# Side-chain swaps in a minibinder against a putative Chloroflexi nitroreductase

The binder covers a largely helical surface of the target, where hydrophobic side chains lie among charged ones, bordered by a loop and by strand residues. The target is the putative nitroreductase TM1586 domain-containing protein from Chloroflexi bacterium HGW-Chloroflexi-3.

Target sequence: MAGQRRIPWEDLFFDGAWGVPLLPEGAGTYAKPLEMVRLGPSASNKQPWRIVRSERSFHFFLLRSKGYRNVMTRLAQIDDMQRLDMGIAMCHFELTARELGLTGKWGIVNHGLDFQDDQIEYSVSWVLTD

Starting binder, 66 residues: MTEKRKEIMKLALKQAIALLFLFPGMDSEHVEKIIEEYLKLFYDEEDVKELMEYTKEVIKKVDEER

This is the structural model for those sequences.
């Protein structure tokens, strides 16, 4: 079985703060939506999505690949493609959540997380409404 | 199935286009170009043409509401 390598849960999904793992057994009803994001496609299999659960929300962040800094002619294209990857991740998350009867809305919120890292770009949040 | 995958991609494109327009310097021509190059990573030429027809309609609607 020659599959794409998948980044493990503890490196993709966090609880309350960046770097504090959110594992499947702790994710409750959102375990499956998160797993569908984790299994999703991405440009060059970079898997740039990172998700922090906090304050009845799932905050989606893009973690930019450091390698693209070495190829100046491709920097803007790589950033834009990873932003498209985030949109696909949102779609997989939302479709799965709605199939399970989970309700929420996408929005830009003040997530209150401070990273001091220019490789991390906030994208959007899924805000629970039930 | 390829047709179901395209319908899912269309839904994903709607979300991705909205995200791209949040960034400075993103106009419709740039977004179209980037999406076309992205789709070529996953689809053949015929499917890319179909998905780009949908993409252009989405971009027009977003532009009209901005």
């Amino acid at each position: 079985m020659a599959g794409q390598r998948r980044i493990p849960w503890e490196d993709l999904f966090f609880d309350g703060a960046w770097g504090v793992p959110l594992l499947p057994e702790g994710a409750g009803t959102y375990a499956k939506p998160l797993e569908m994001v984790r299994l999703g496609p991405s440009a060059s299999n970079k898997q740039p999505w990172r998700i922090v659960r906090s304050e009845r929300s799932f905050h989606f962040f893009l973690l930019r690949s450091k390698g693209y800094r070495n190829v100046m002619t491709r920097l803007a294209q790589i950033d834009d493609m990873q932003r498209l990857d985030m949109g696909i991740a949102m779609c997989h998350f939302e479709l799965t959540a709605r199939e399970l009867g989970l309700t929420g809305k996408w929005g830009i919120v003040n997530h209150g997380l401070d990273f001091q890292d220019d490789q991390i770009e906030y994208s959007v949040s899924w805000v629970l409404t039930d | 199935m390829t047709e179901k995958r395209k319908e899912i991609m269309k839904l994903a494109l709607k979300q991705a286009i909205a995200l791209l327009f949040l960034f400075p310097g993103m106009d419709s021509e740039h977004v179209e170009k980037i999406i076309e190059e992205y789709l070529k990573l996953f689809y053949d030429e015929e499917d890319v043409k179909e998905l780009m027809e949908y993409t252009k309609e989405v971009i027009k609607k977003v532009d009209e509401e901005r």

The binder meets this surface mainly through its first two helices. All swaps are in the binder, and each mutant is built on and compared with the working design, the best one so far. Structures and outcomes alike are computed predictions, untested by experiment.

## 1. I35V/Y43F

Binder I35, in helix 2, rests against target L84, while binder Y43 lies in a loop without lasting target contact. When I35V/Y43F is introduced into the starting design, predicted binding improves, and this mutant becomes the working design. The shorter V35 still reaches target L84, and F43 stays off the interface. The contacts do not explain the gain or show which swap supplies it.

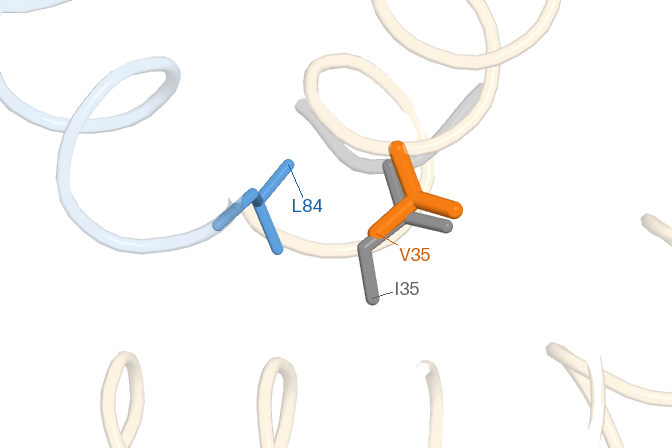
I35V beside target L84, with the old side chain in gray, the new one in orange and the target in blue. Dashes in these pictures mark polar contacts in a single prediction; the text follows the consensus of the predictions, so the two can differ.

## 2. Q15Y

Binder Q15, in helix 1, lies against target G87 and M90 and hydrogen-bonds to target E94. Q15Y is predicted to favor binding and is carried forward. The tyrosine retains the hydrogen bond and contacts target M90, C91, E94 and W106, while binder L11 gains target C91. The ring probably covers more hydrophobic surface while its hydroxyl serves the carboxylate.

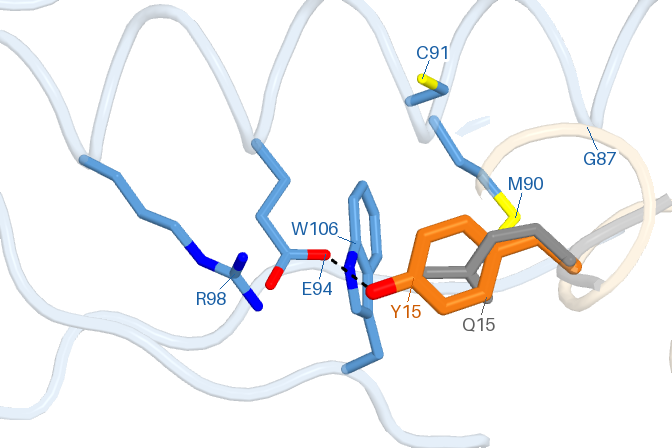
Q15Y with target G87, M90, C91, E94, R98 and W106.

## 3. L11H/I34M

Binder L11, in helix 1, touches target C91 and L95, and binder I34, in helix 2, touches target Q77 and D80. In the L11H/I34M mutant, modelled binding is weaker than in the working design, so neither swap is kept. Both positions retain their partners, and M34 adds target M81. A polar histidine may suit its hydrophobic neighbours poorly, though the flexible methionine could also be responsible.

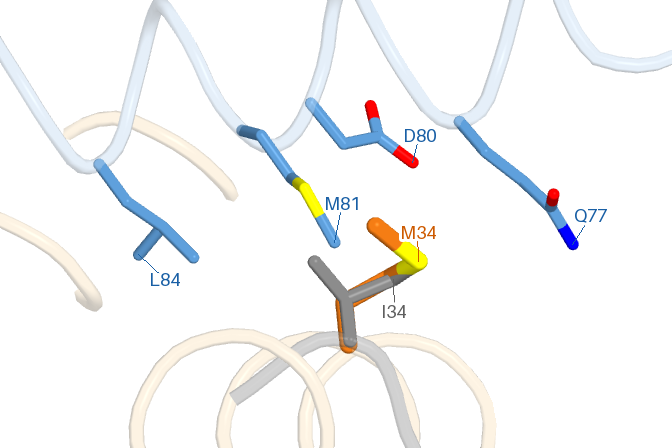
I34M with target Q77, D80, M81 and L84.

## 4. A16R

Binder A16, in helix 1, sets its methyl group against target L84. With A16R introduced, predicted affinity falls sharply, and the swap is dropped. The arginine touches target G87 and hydrogen-bonds to target S123 and the backbone of target R83. Although binder I8 and A12 gain contacts, binder L19 loses target M86 and M90, and binder Y15 no longer packs against target E94. The long side chain seems to crowd its neighbours at a cost the new hydrogen bonds cannot repay.

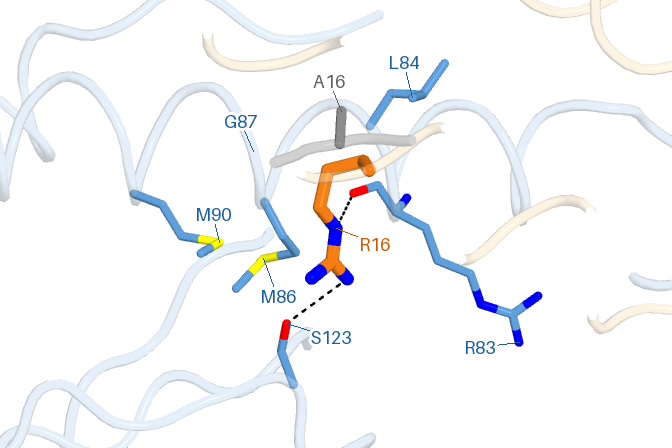
A16R with target R83, L84, M86, G87, M90 and S123.

## 5. H30K

Binder H30, in helix 2, hydrogen-bonds to target D80. When H30K is introduced, computed binding weakens, and histidine stays. The lysine finds no stable partner despite a charge that complements aspartate, perhaps because its flexible chain positions a donor less reliably than the imidazole ring does.

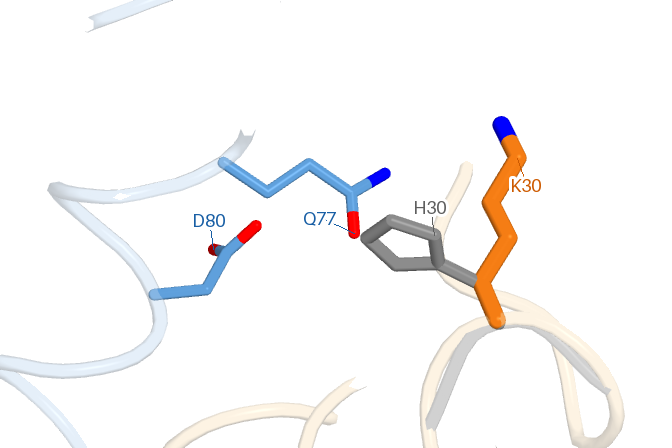
H30K with target Q77 and D80.

## 6. I8Y

Binder I8, in helix 1, only grazes target C91. I8Y is predicted to disfavor binding and is not retained. The tyrosine makes the same marginal contact, so the larger ring finds nothing new, and the contacts leave the loss unexplained.

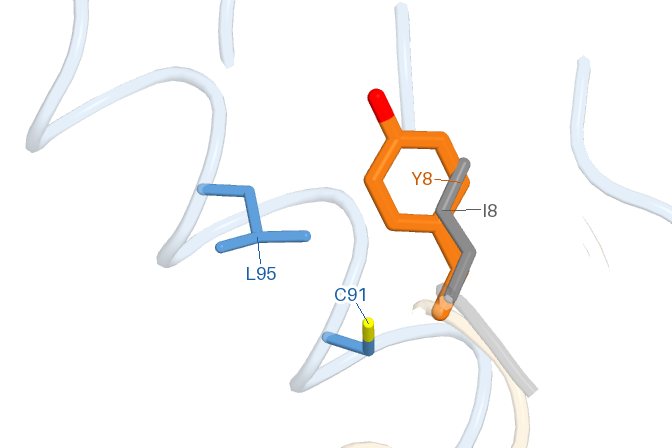
I8Y with target C91 and L95.

## 7. Y15N

Binder Y15 spans target M90, C91, E94 and W106 and hydrogen-bonds to the glutamate. In the Y15N mutant, the modelled association is weaker than in the working design, which keeps its tyrosine. Asparagine reaches only target G87 and M90, the hydrogen bond disappears, and binder L11 loses target C91. Together with mutant 2, this suggests that an aromatic ring fills the site better than either amide.

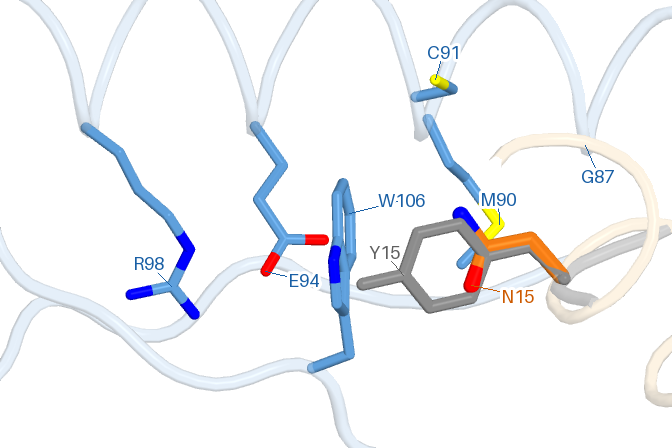
Y15N with target G87, M90, C91, E94, R98 and W106.

## 8. Y38E

Binder Y38, in helix 2, nestles among target M81, L84, D85 and I88 and hydrogen-bonds to the aspartate. With Y38E introduced, expected affinity drops steeply, and the swap is discarded. The glutamate keeps only target L84 and brings a negative charge close to target D85. Lost packing, a lost hydrogen bond and repulsion probably combine, outweighing a new contact between binder I8 and target L95.

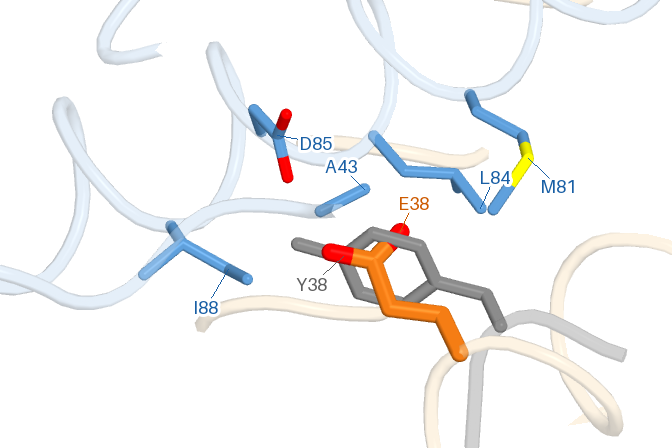
Y38E with target A43, M81, L84, D85 and I88.

## 9. M9R

In the working design, binder M9, in helix 1, just brushes target I88. When M9R is introduced, predicted binding is essentially unchanged, and methionine remains. The arginine has no persistent partner, while binder I8 picks up target L95 and binder Y15 picks up target G87. Position 9 appears peripheral enough to tolerate a charge.

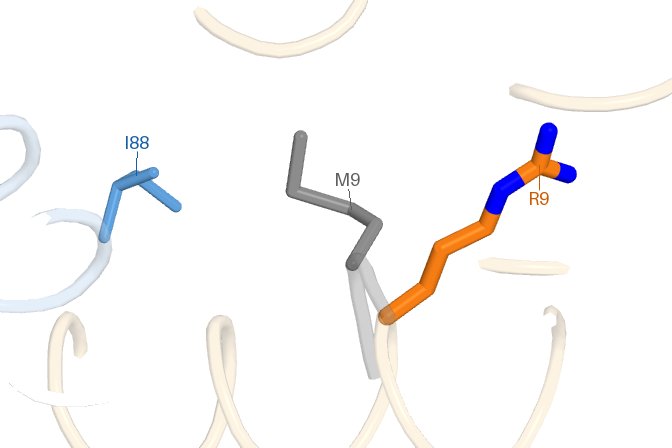
M9R with target I88.

## 10. L11F/A12I

Binder L11 contacts target C91 and L95, and its helix 1 neighbour A12 sits against target I88 and C91. L11F/A12I strongly disfavors binding in the prediction and is set aside. The old contacts persist, with F11 adding target E94 and I12 adding target G87, so touching more residues need not mean a better fit. A branched isoleucine may be too bulky where the helices approach closely, but its effect cannot be separated from that of the phenylalanine.

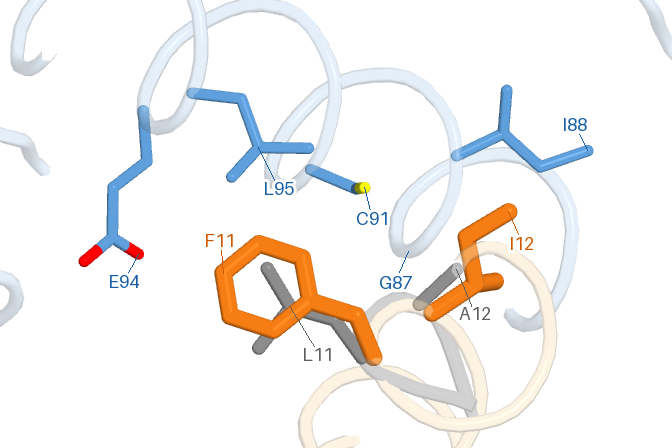
L11F/A12I with target G87, I88, C91, E94 and L95.

## 11. A12G/L19S

Binder A12 meets target I88 and C91, and binder L19, further along helix 1, lies against target M86, M90 and S123. In the A12G/L19S mutant, computed binding is weaker than in the working design, which stays as it is. G12 only skims the target, S19 has no stable contact, and binder Y15 loses its packing against target E94. Both swaps remove nonpolar surface, and either could account for the loss.

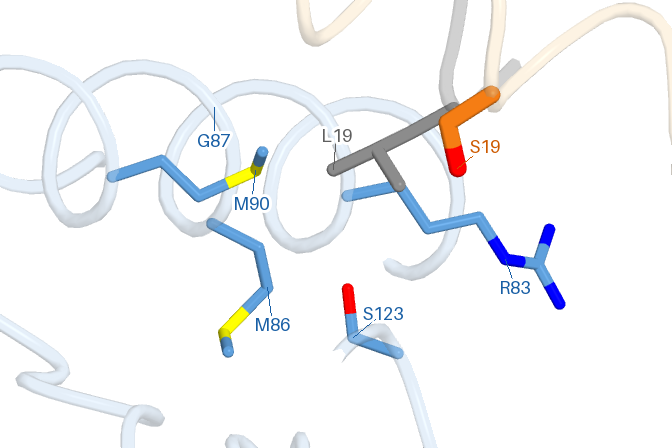
L19S with target R83, M86, G87, M90 and S123.

## 12. A12S/Y38L

Binder A12 faces target I88 and C91, while binder Y38 engages target M81, L84, D85 and I88. With A12S/Y38L introduced, predicted affinity falls markedly, and the pair is rejected. S12 keeps the alanine's partners. L38 holds target M81 and L84 but loses target I88 and D85, including the hydrogen bond. This points toward position 38, although burying the serine hydroxyl may also be costly.

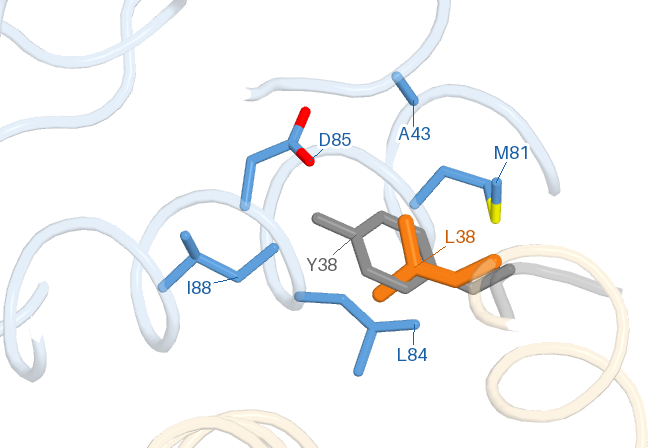
Y38L with target A43, M81, L84, D85 and I88.

## 13. M26H/Y38I

Binder M26, in the loop between helices 1 and 2, lightly touches target D80, and binder Y38 occupies its site around target L84 and D85. When M26H/Y38I is introduced, predicted binding is greatly weakened, and neither swap is adopted. The binder cannot be placed reliably on the target, so no new contacts can be described. Removal of the tyrosine is a plausible cause given mutant 8, but M26H may contribute.

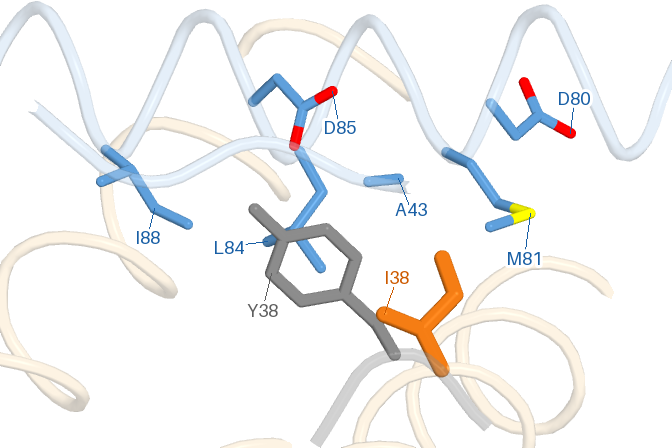
Y38I with target A43, D80, M81, L84, D85 and I88.

## 14. L11N/E37V

Binder L11 rests on target C91 and L95, and binder E37, in helix 2, makes glancing contact with target Q77 and M81. L11N/E37V is computed to disfavor binding strongly and is not kept. V37 settles against target M81, but N11 loses target L95 and hardly reaches target C91. Binder Y15 trades target W106 for G87, binder L19 loses target S123, and the hydrogen bond from binder H30 to target D80 breaks. Such scattered changes suggest that the binder shifts as a whole, through either swap or both.

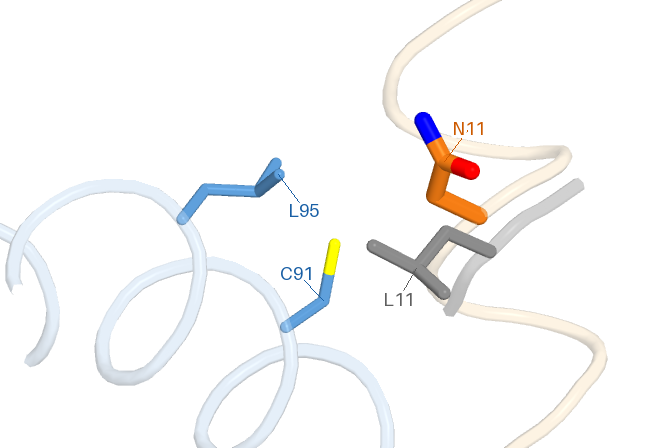
L11N with target C91 and L95.

## 15. R5E

Binder R5, early in helix 1, has no lasting contact with the target. In the R5E mutant, predicted binding is stronger than in the working design, and the swap is carried forward. The glutamate also lacks a target partner, so the contacts offer no explanation. One possibility is that a negative charge near the N-terminus, among several binder lysines, steadies the helix.

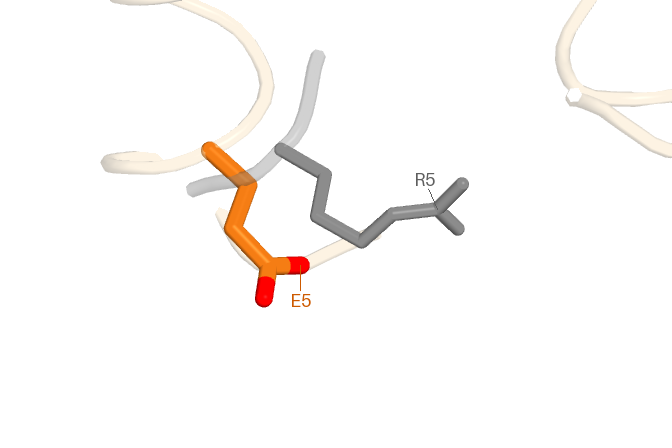
R5E, with no target residue near enough to be drawn.

## 16. A16G/L22R

Binder A16 contacts target L84, and binder L22, at the end of helix 1, grazes target strand residues I108 and S123. With A16G/L22R introduced, modelled affinity rises substantially, and both swaps enter the working design. R22 lies against target I108 and hydrogen-bonds to the backbone of target S123. G16 lightly touches target R83, L84 and G87, and binder Y15 loses target C91. Arginine plausibly suits the strands by pairing an aliphatic stem with a donor tip, while glycine may let helix 1 settle closer. Neither swap is tested alone, so the gain belongs to the pair.

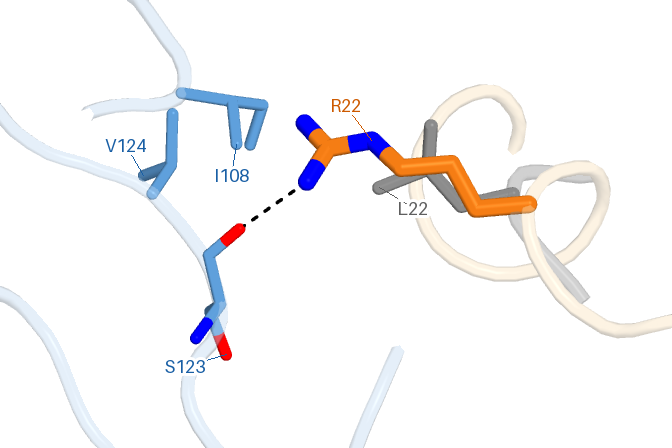
L22R with target I108, S123 and V124.

## 17. S28P

Binder S28, near the start of helix 2, has no regular partner on the target. When S28P is introduced, expected binding stays about the same, and serine is retained. The proline is likewise off the interface, though binder Y15 regains target C91. The first turn of a helix often accommodates proline, which may explain the tolerance.

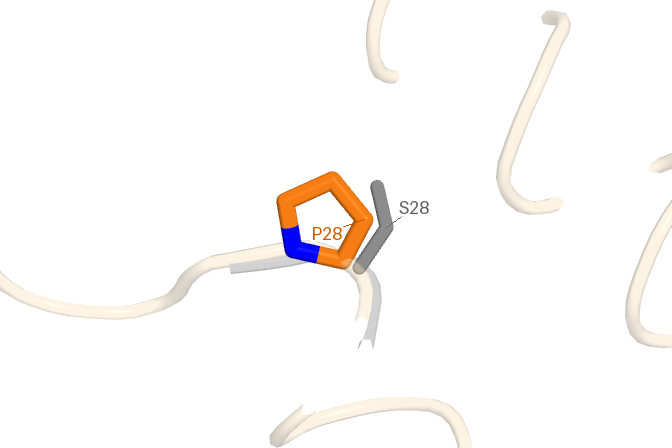
S28P, with no target residue near enough to be drawn.

## 18. Y38H

Binder Y38 still contacts target M81, L84, D85 and I88 and hydrogen-bonds to the aspartate. Y38H has a neutral influence on predicted binding, and tyrosine stays. The histidine loses target I88 but keeps target M81, L84 and the hydrogen bond to target D85, while binder F42 gains target P41. Unlike glutamate, leucine or isoleucine, histidine offers both a flat ring and a donor, which is probably what this site rewards.

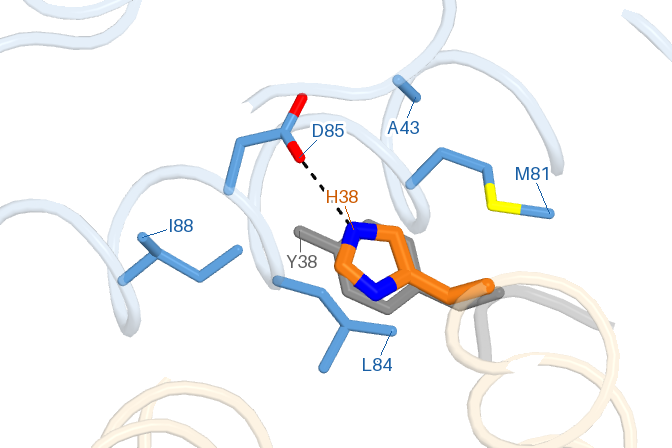
Y38H with target A43, M81, L84, D85 and I88.

## The final design and what the target favors

The best design overall carries R5E/Q15Y/A16G/L22R/I35V/Y43F. It is predicted to bind far better than the starting design, and its interface is modelled with confidence.

Final binder: MTEKEKEIMKLALKYGIALLFRFPGMDSEHVEKIVEEYLKLFFDEEDVKELMEYTKEVIKKVDEER

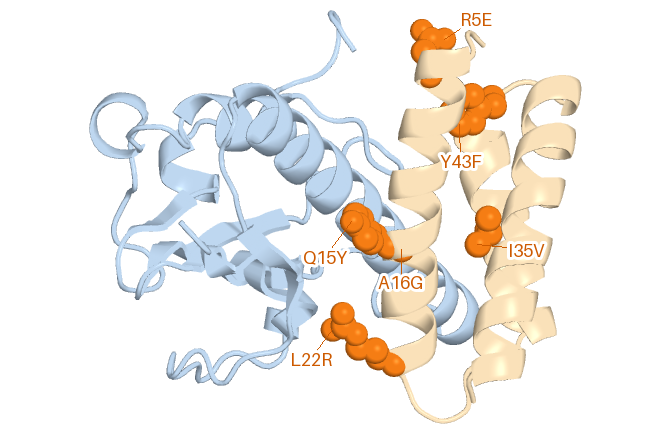
The whole final complex, with the target in pale blue, the binder in pale orange and the side chains that differ from the start as orange spheres.

The predictions favor rings that can also donate a hydrogen bond: tyrosine at binder position 15, facing target M90, E94 and W106, and tyrosine or histidine at binder position 38, facing target M81, L84 and D85. Along helix 1 they favor leucines at binder positions 11 and 19 and small residues at 12 and 16, although most of that evidence comes from paired swaps. Toward the edges they favor binder H30 beside target D80 and, in combination with G16, binder R22 against target I108 and the S123 backbone. Binder L20, F23, L41 and F42 also line the interface but are never varied.

The predictions argue against an acid at binder position 38, arginine at 16, an amide at 15, lysine at 30 and tyrosine at 8. Less directly, they discourage aliphatic residues at 38, added bulk at 11 and 12, and polar residues at 11 or 19. Extra contacts appear to be of little use when they displace the packing already in place.